Reading a nanobody interface on a cyanobacterial NIL domain

A tryptophan, with its broad double ring, ends the chain of our target, a NIL domain-containing protein from Cyanophyceae. The binder is a nanobody of 125 residues, with recognition loops CDR1, CDR2 and CDR3. All structures and outcomes here are computed, not measured, with effects on binding judged from models of the complex.

Target sequence: MSSDTATTELRIRLCIPEPRRNEPIIYTLITEYQLQVNIAAATMGANGIGEGWFDLSLAGPSERIEEAIAYLRTNGLEVWTESEPTDW

Starting binder: QVQLQESGGGLVQAGGSLRLSCAASGHTFNILIMGWFRQAPGKEREFVGAITWLLGRISYADSVKDRFTISRDNAKNTVYLEMNNLKPEDTAVYYCAAKKAVLLGGGSYTDEIYWGQGTQVTVSS

The predicted pose of the binder on its target:
Amino acid sequence: MSSDTATTELRIRLCIPEPRRNEPIIYTLITEYQLQVNIAAATMGANGIGEGWFDLSLAGPSERIEEAIAYLRTNGLEVWTESEPTDW
Amino acid sequence: QVQLQESGGGLVQAGGSLRLSCAASGHTFNILIMGWFRQAPGKEREFVGAITWLLGRISYADSVKDRFTISRDNAKNTVYLEMNNLKPEDTAVYYCAAKKAVLLGGGSYTDEIYWGQGTQVTVSS
């Protein structure tokens, strides 16, 4: 049941710290994890100073999405997935 | 830091309606969930309802389901609680809460909860 798993979509919020802005993070998600990536929103500090926040939609096989999130977290990037409203 | 400001509390007769607002200001980018809690005299603070920031998913406590409605205005970083068909047992101090992801350094993260000052809602019979 591997490669023919239906495509799914996951929304994440990704923080890219200022020192890491020149890394091709989104390019890697697309090219190495073969995901369709849509930027739903982004917030950057004035003149690009400070961290960047990106609301992304990742579409592809669930296994690839999981690998991509693991890649981001293993590389020390803040990744949040949707929380439960009761998760306090 | 995040500051939360509630407004809209007051005295209302049973069966009436009231709308609470909670405006978030300061460093709001990492807010994950915003919600409402309440604390009646002599009782523990209890969950009323919450909305997630990313997808807008909502949950309510059973005791207020179908009477209370949560909404948000993303442009104003504001969450609302519309309370209808109020009952004396809804009398409490209502607190806005925000759960925020906080960077600890070295790539580590934790969740922190920020609270407003509270606004009194009193429902008279």

Numbering runs sequentially along each chain and follows no antibody scheme. Each variant is made from, and compared with, the best design so far. Initially that is the starting binder, which the models cannot place on the target with confidence.

Q: Is this binder improved by changing A to Y at position 97 and Y to R at position 109?

A: It appears not; predicted binding worsens. These CDR3 changes add a ring and swap another for a positive charge, but neither design docks convincingly, so contacts cannot explain the result.

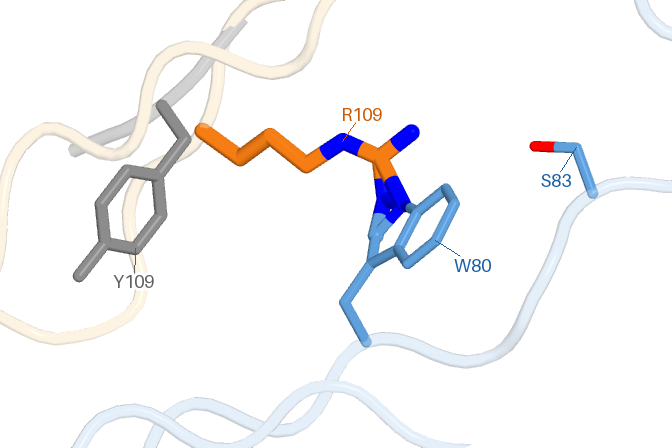
Y to R at binder position 109 near target W80 and S83, with the designs superimposed, the old side chain gray, the new one orange and target residues blue. In every panel, a dashed line is a polar contact in that particular model; the text counts only contacts that most of the models share.

Q: If a variant with I to W at position 113 were built, would it beat the best design so far?

A: Probably not; it is predicted to fall short. Tryptophan gives CDR3 more nonpolar surface but needs more room. The binder's placement stays uncertain, as does the cause.

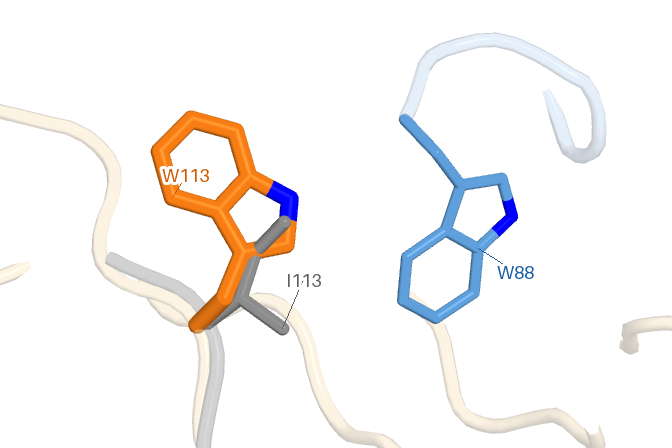
I to W at binder position 113 near target W88, with the designs superimposed.

Q: Does S to W at position 59 make binding tighter or looser?

A: Looser, by prediction. A small CDR2 hydroxyl gives way to a bulky ring, with no dependable contacts to compare.

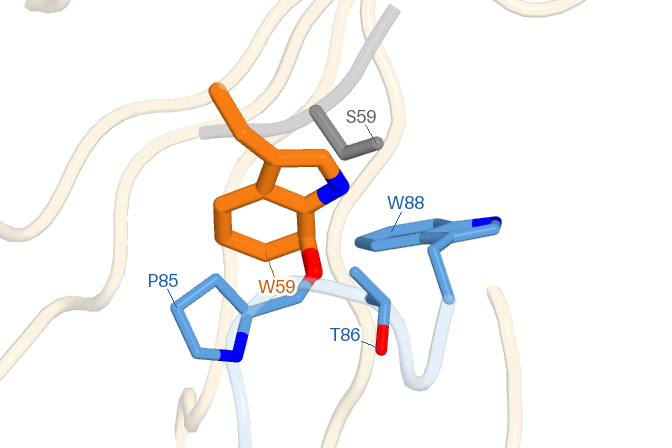
S to W at binder position 59 near target P85, T86 and W88.

Q: How do F to S at position 29 and I to L at position 33 alter recognition of the target?

A: Modelled recognition worsens. CDR1 loses an aromatic ring and has a branched side chain reshaped. Without a settled pose, neither change can be singled out.

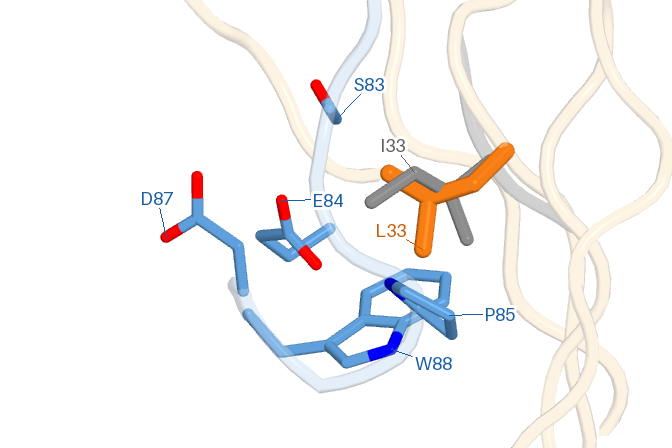
I to L at binder position 33 near target S83, E84, P85, D87 and W88, with the designs superimposed.

Q: Is the binder improved by F to H at position 29 and I to R at position 33?

A: Apparently not; computed binding weakens. Both CDR1 positions become more polar, and docking remains unresolved.

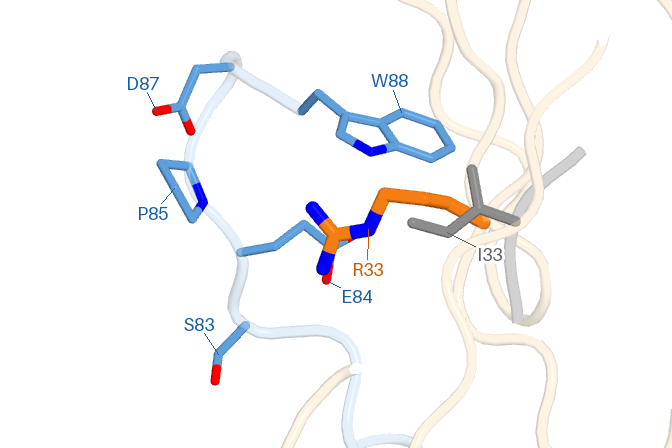
I to R at binder position 33 near target S83, E84, P85, D87 and W88.

Q: Would R to Y at position 57 with S to K at position 59 beat the best design so far?

A: Probably not; the pair is expected to bind less well. It moves a positive charge along CDR2 and adds a ring, but gives no reliable interface to interpret. The starting binder remains the reference.

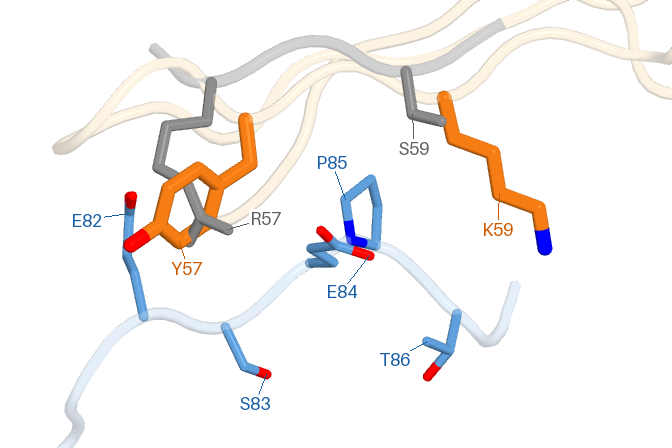
R to Y at binder position 57 and S to K at 59 near target E82 through T86.

Q: With W to S at position 53 and G to S at position 105, is the target held more tightly or more loosely?

A: More tightly, in the prediction, and both changes are kept. A credible pose now emerges. In it, CDR2's S53 only grazes target R13, and CDR3's S105 makes no consistent contact. Removing the bulky tryptophan may let the binder settle, but the two changes are not tested separately.

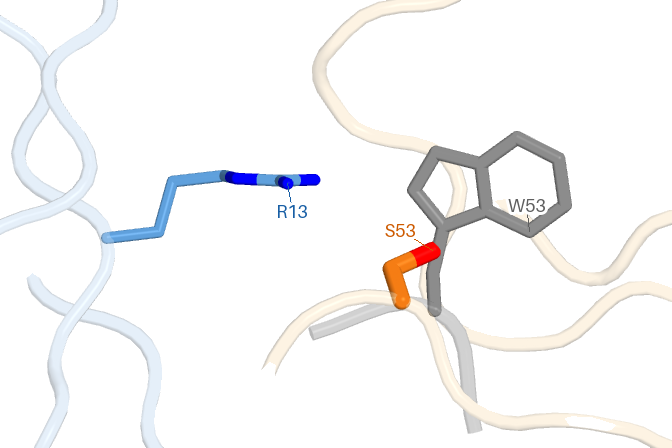
W to S at binder position 53 near target R13.

Q: How is recognition altered by F to R at position 29 and K to T at position 99?

A: Predicted recognition worsens greatly, and the pose becomes unreliable. In CDR1, F29 rests against target T43 and W53 while its backbone hydrogen-bonds to R13. In CDR3, K99 forms a salt bridge with target D87, hydrogen-bonds to its backbone and lies against W88. Arginine is a poor substitute for a nonpolar ring, and threonine lacks lysine's reach and charge, so either could be responsible.

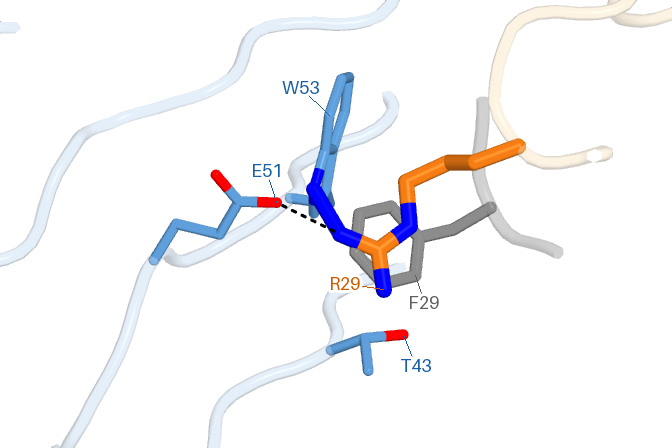
F to R at binder position 29 near target T43, E51 and W53.

Q: Do L to D at position 54 and L to N at position 103 improve the binder?

A: It appears not; modelled binding declines and the docking loses its certainty. CDR2's L54 nestles among target I12, R13, D55, T81 and E82, whereas CDR3's L103 merely brushes E78. Aspartate would replace nonpolar packing with a negative charge beside two acids, making position 54 the likelier, though unproven, cause.

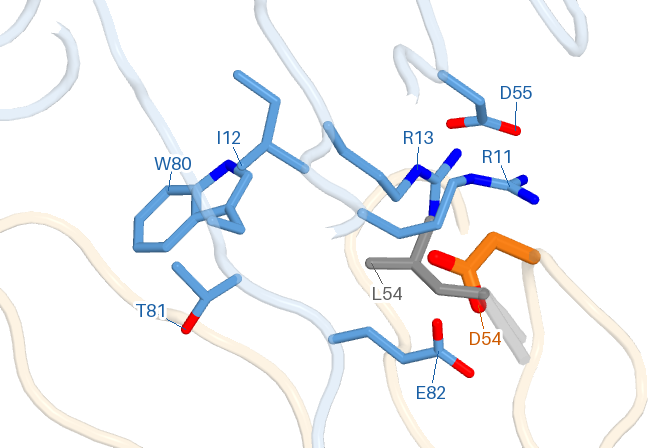
L to D at binder position 54 near target R11, I12, R13, D55, W80, T81 and E82.

Q: Would a variant with N to I at position 30 and S to P at position 108 outdo the best design so far?

A: Most likely, yes; predicted binding improves, and both changes carry forward. In CDR1, N30 lies against target W53, while its replacement meets W80, a ring well suited to isoleucine's nonpolar side chain. Binder L32 gains contacts with target R13, T81 and E82, though binder I33, F47 and L54 lose touch with target D87, T86 and R13, respectively. Position 108 has no steady contact either way. Proline might stiffen CDR3, so the credit cannot be assigned.

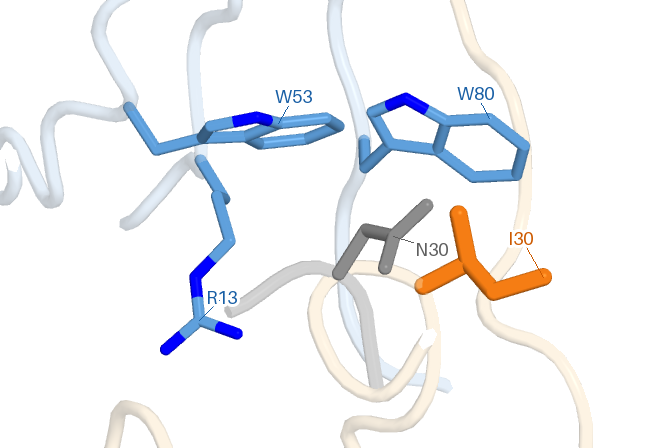
N to I at binder position 30 near target R13, W53 and W80.

Q: Is binding tighter or looser with I to F at position 30 and V to Y at position 102?

A: Much looser, the models say. F30 still meets target W80, and CDR3's Y102 keeps valine's packing and backbone hydrogen bond with T81. The losses lie elsewhere: binder S105, which engages the target in the best design so far, gives up its hydrogen bonds to the L77 and V79 backbones and its contact with E78. The added bulk may displace the loop.

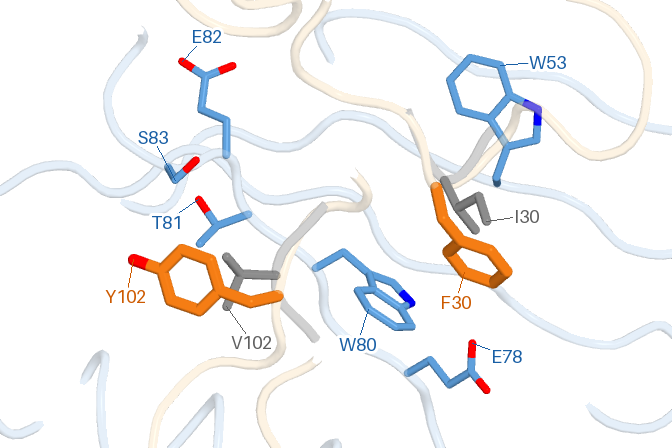
V to Y at binder position 102 and I to F at 30 near target W53, E78 and W80 through S83.

Q: What do F to S at position 29 and I to A at position 33 do to recognition?

A: Computed recognition deteriorates sharply, leaving no trustworthy pose. Binder F29 covers target T43 and W53, and I33 sits against S83 and W88. Shrinking both plausibly strips two patches of nonpolar packing from CDR1.

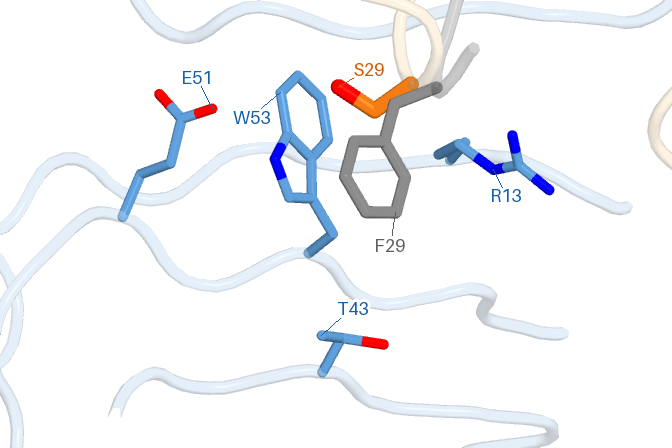
F to S at binder position 29 near target R13, T43, E51 and W53.

Q: Is the binder improved by S to P at position 59 and S to G at position 105?

A: It appears not; predicted binding is far worse, and the placement becomes doubtful. Binder S59 touches target P85, while S105 lies against R73, E78 and V79 and hydrogen-bonds to the L77 and V79 backbones. Glycine has no hydroxyl to offer, and proline could distort the CDR2 strand. Either may contribute.

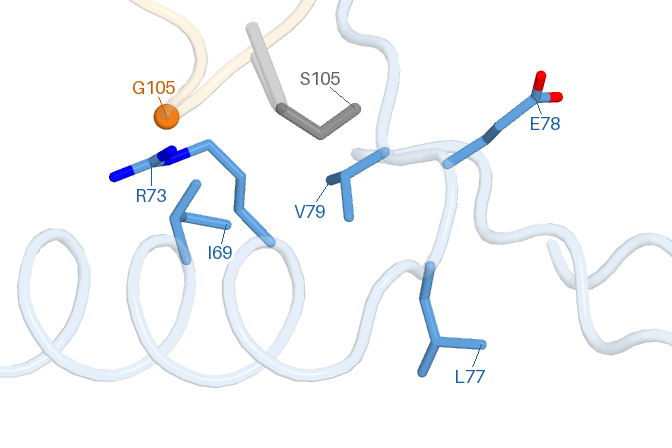
S to G at binder position 105 near target I69, R73, L77, E78 and V79.

Q: Would I to Y at position 33 beat the best design so far?

A: Probably not; it is predicted to fall far short, with no dependable pose. This lone change suggests that the space beside target S83 and W88 suits isoleucine's compact, nonpolar shape. Variants with leucine, arginine or alanine here also fare worse, though each includes a second change.

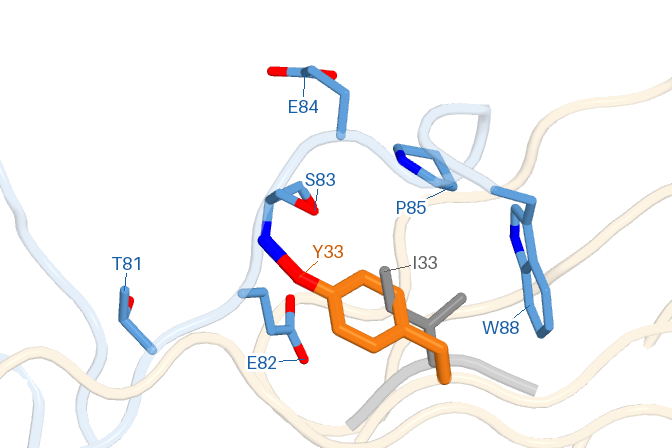
I to Y at binder position 33 near target T81 through P85 and W88.

Q: Does A to G at position 101 tighten or loosen binding?

A: Predicted binding tightens greatly, and the change is kept. A101 in CDR3 presses on target W80, whereas glycine only skims W80 and T81. Elsewhere, binder L54 regains target R13, L55 reaches E82 and L104 reaches I69, although V102 stops packing against T81. Losing a methyl group may relieve crowding or free the backbone, letting both CDR2 and CDR3 seat better.

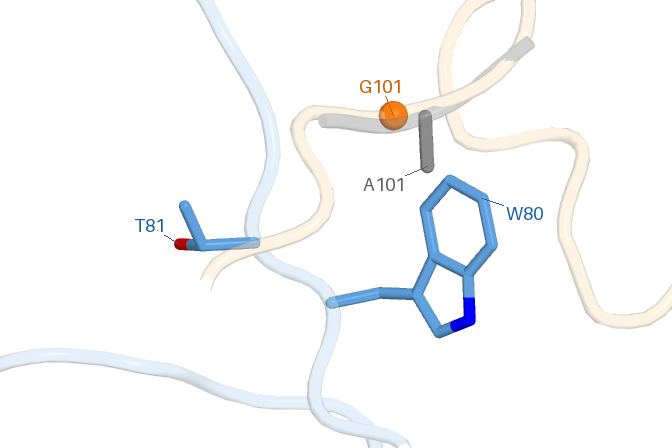
A to G at binder position 101 near target W80 and T81.

Q: How do L to H at position 54 and K to I at position 99 affect recognition?

A: Modelled recognition becomes far worse, and the pose is no longer secure. Binder L54 fits among target R11, I12, R13, D55 and E82, with backbone hydrogen bonds to R11 and E82. A polar histidine ring may fit poorly there, and isoleucine cannot reproduce K99's salt bridge to target D87.

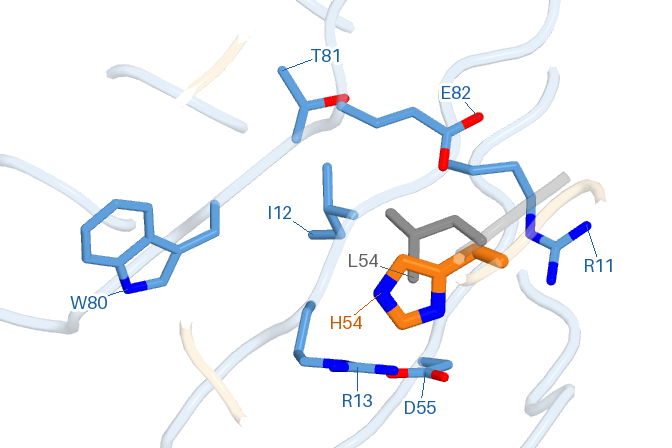
L to H at binder position 54 near target R11, I12, R13, D55, W80, T81 and E82, with the designs superimposed.

Q: Do S to Y at position 59 and K to V at position 99 improve the binder?

A: It appears not; expected binding drops. Y59 still touches target P85 and V99 still touches W88, but the salt bridge and hydrogen bond to D87 disappear. Binder R57 also loses its salt bridge to target E84, and both R57 and T52 leave P85. New contacts from binder V102 to target S83 and from L103 to E78 apparently do not compensate.

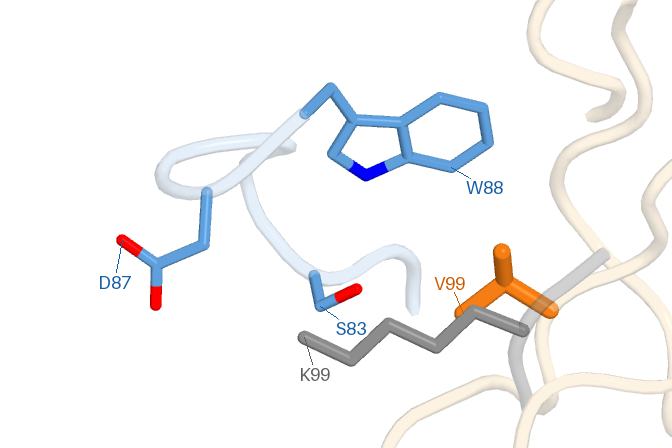
K to V at binder position 99 near target S83, D87 and W88.

The best design overall has five changes: N to I at position 30, W to S at 53, A to G at 101, G to S at 105 and S to P at 108. It has a confident modelled interface and is predicted to bind far better than the start.

Final binder: QVQLQESGGGLVQAGGSLRLSCAASGHTFIILIMGWFRQAPGKEREFVGAITSLLGRISYADSVKDRFTISRDNAKNTVYLEMNNLKPEDTAVYYCAAKKGVLLSGGPYTDEIYWGQGTQVTVSS

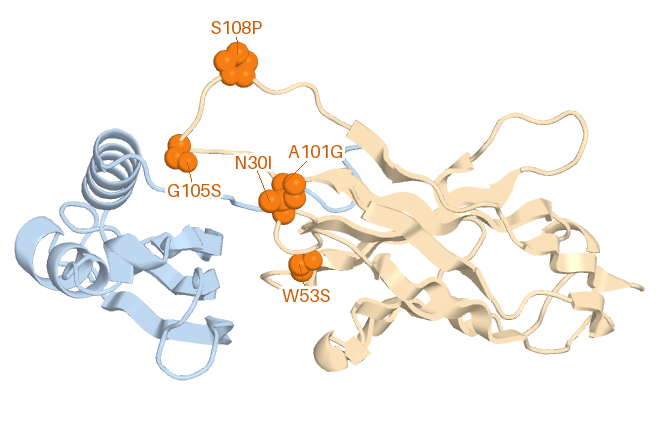
The final complex, with the target pale blue, the binder pale orange and side chains that differ from the start as orange spheres.

The predictions favor nonpolar cover for this target's three tryptophans. Target W88 is surrounded by binder I33, A50, A97, K99, I113 and the framework rings F37 and F47. Target W80 meets I30, L32, K100 and L103, while target W53 meets H27 and F29.

They also favor positive charges at binder positions 99 and 57, paired with target D87 and E84, and leucine at 54, packed beside target R11 through R13. Hydrogen bonds complete the fit: binder residues 52 through 55 engage target E82, V102 and L104 pair with the T81 and V79 backbones, and serine suits position 105 beside L77 and V79.

The clearest lessons, from single changes, are to use glycine at binder position 101 and avoid tyrosine at 33. Paired changes argue more tentatively against replacing F29, L54 or K99, or adding aromatic bulk at 30 and 102. In these models, leaving the loops room to settle can matter more than enlarging a side chain.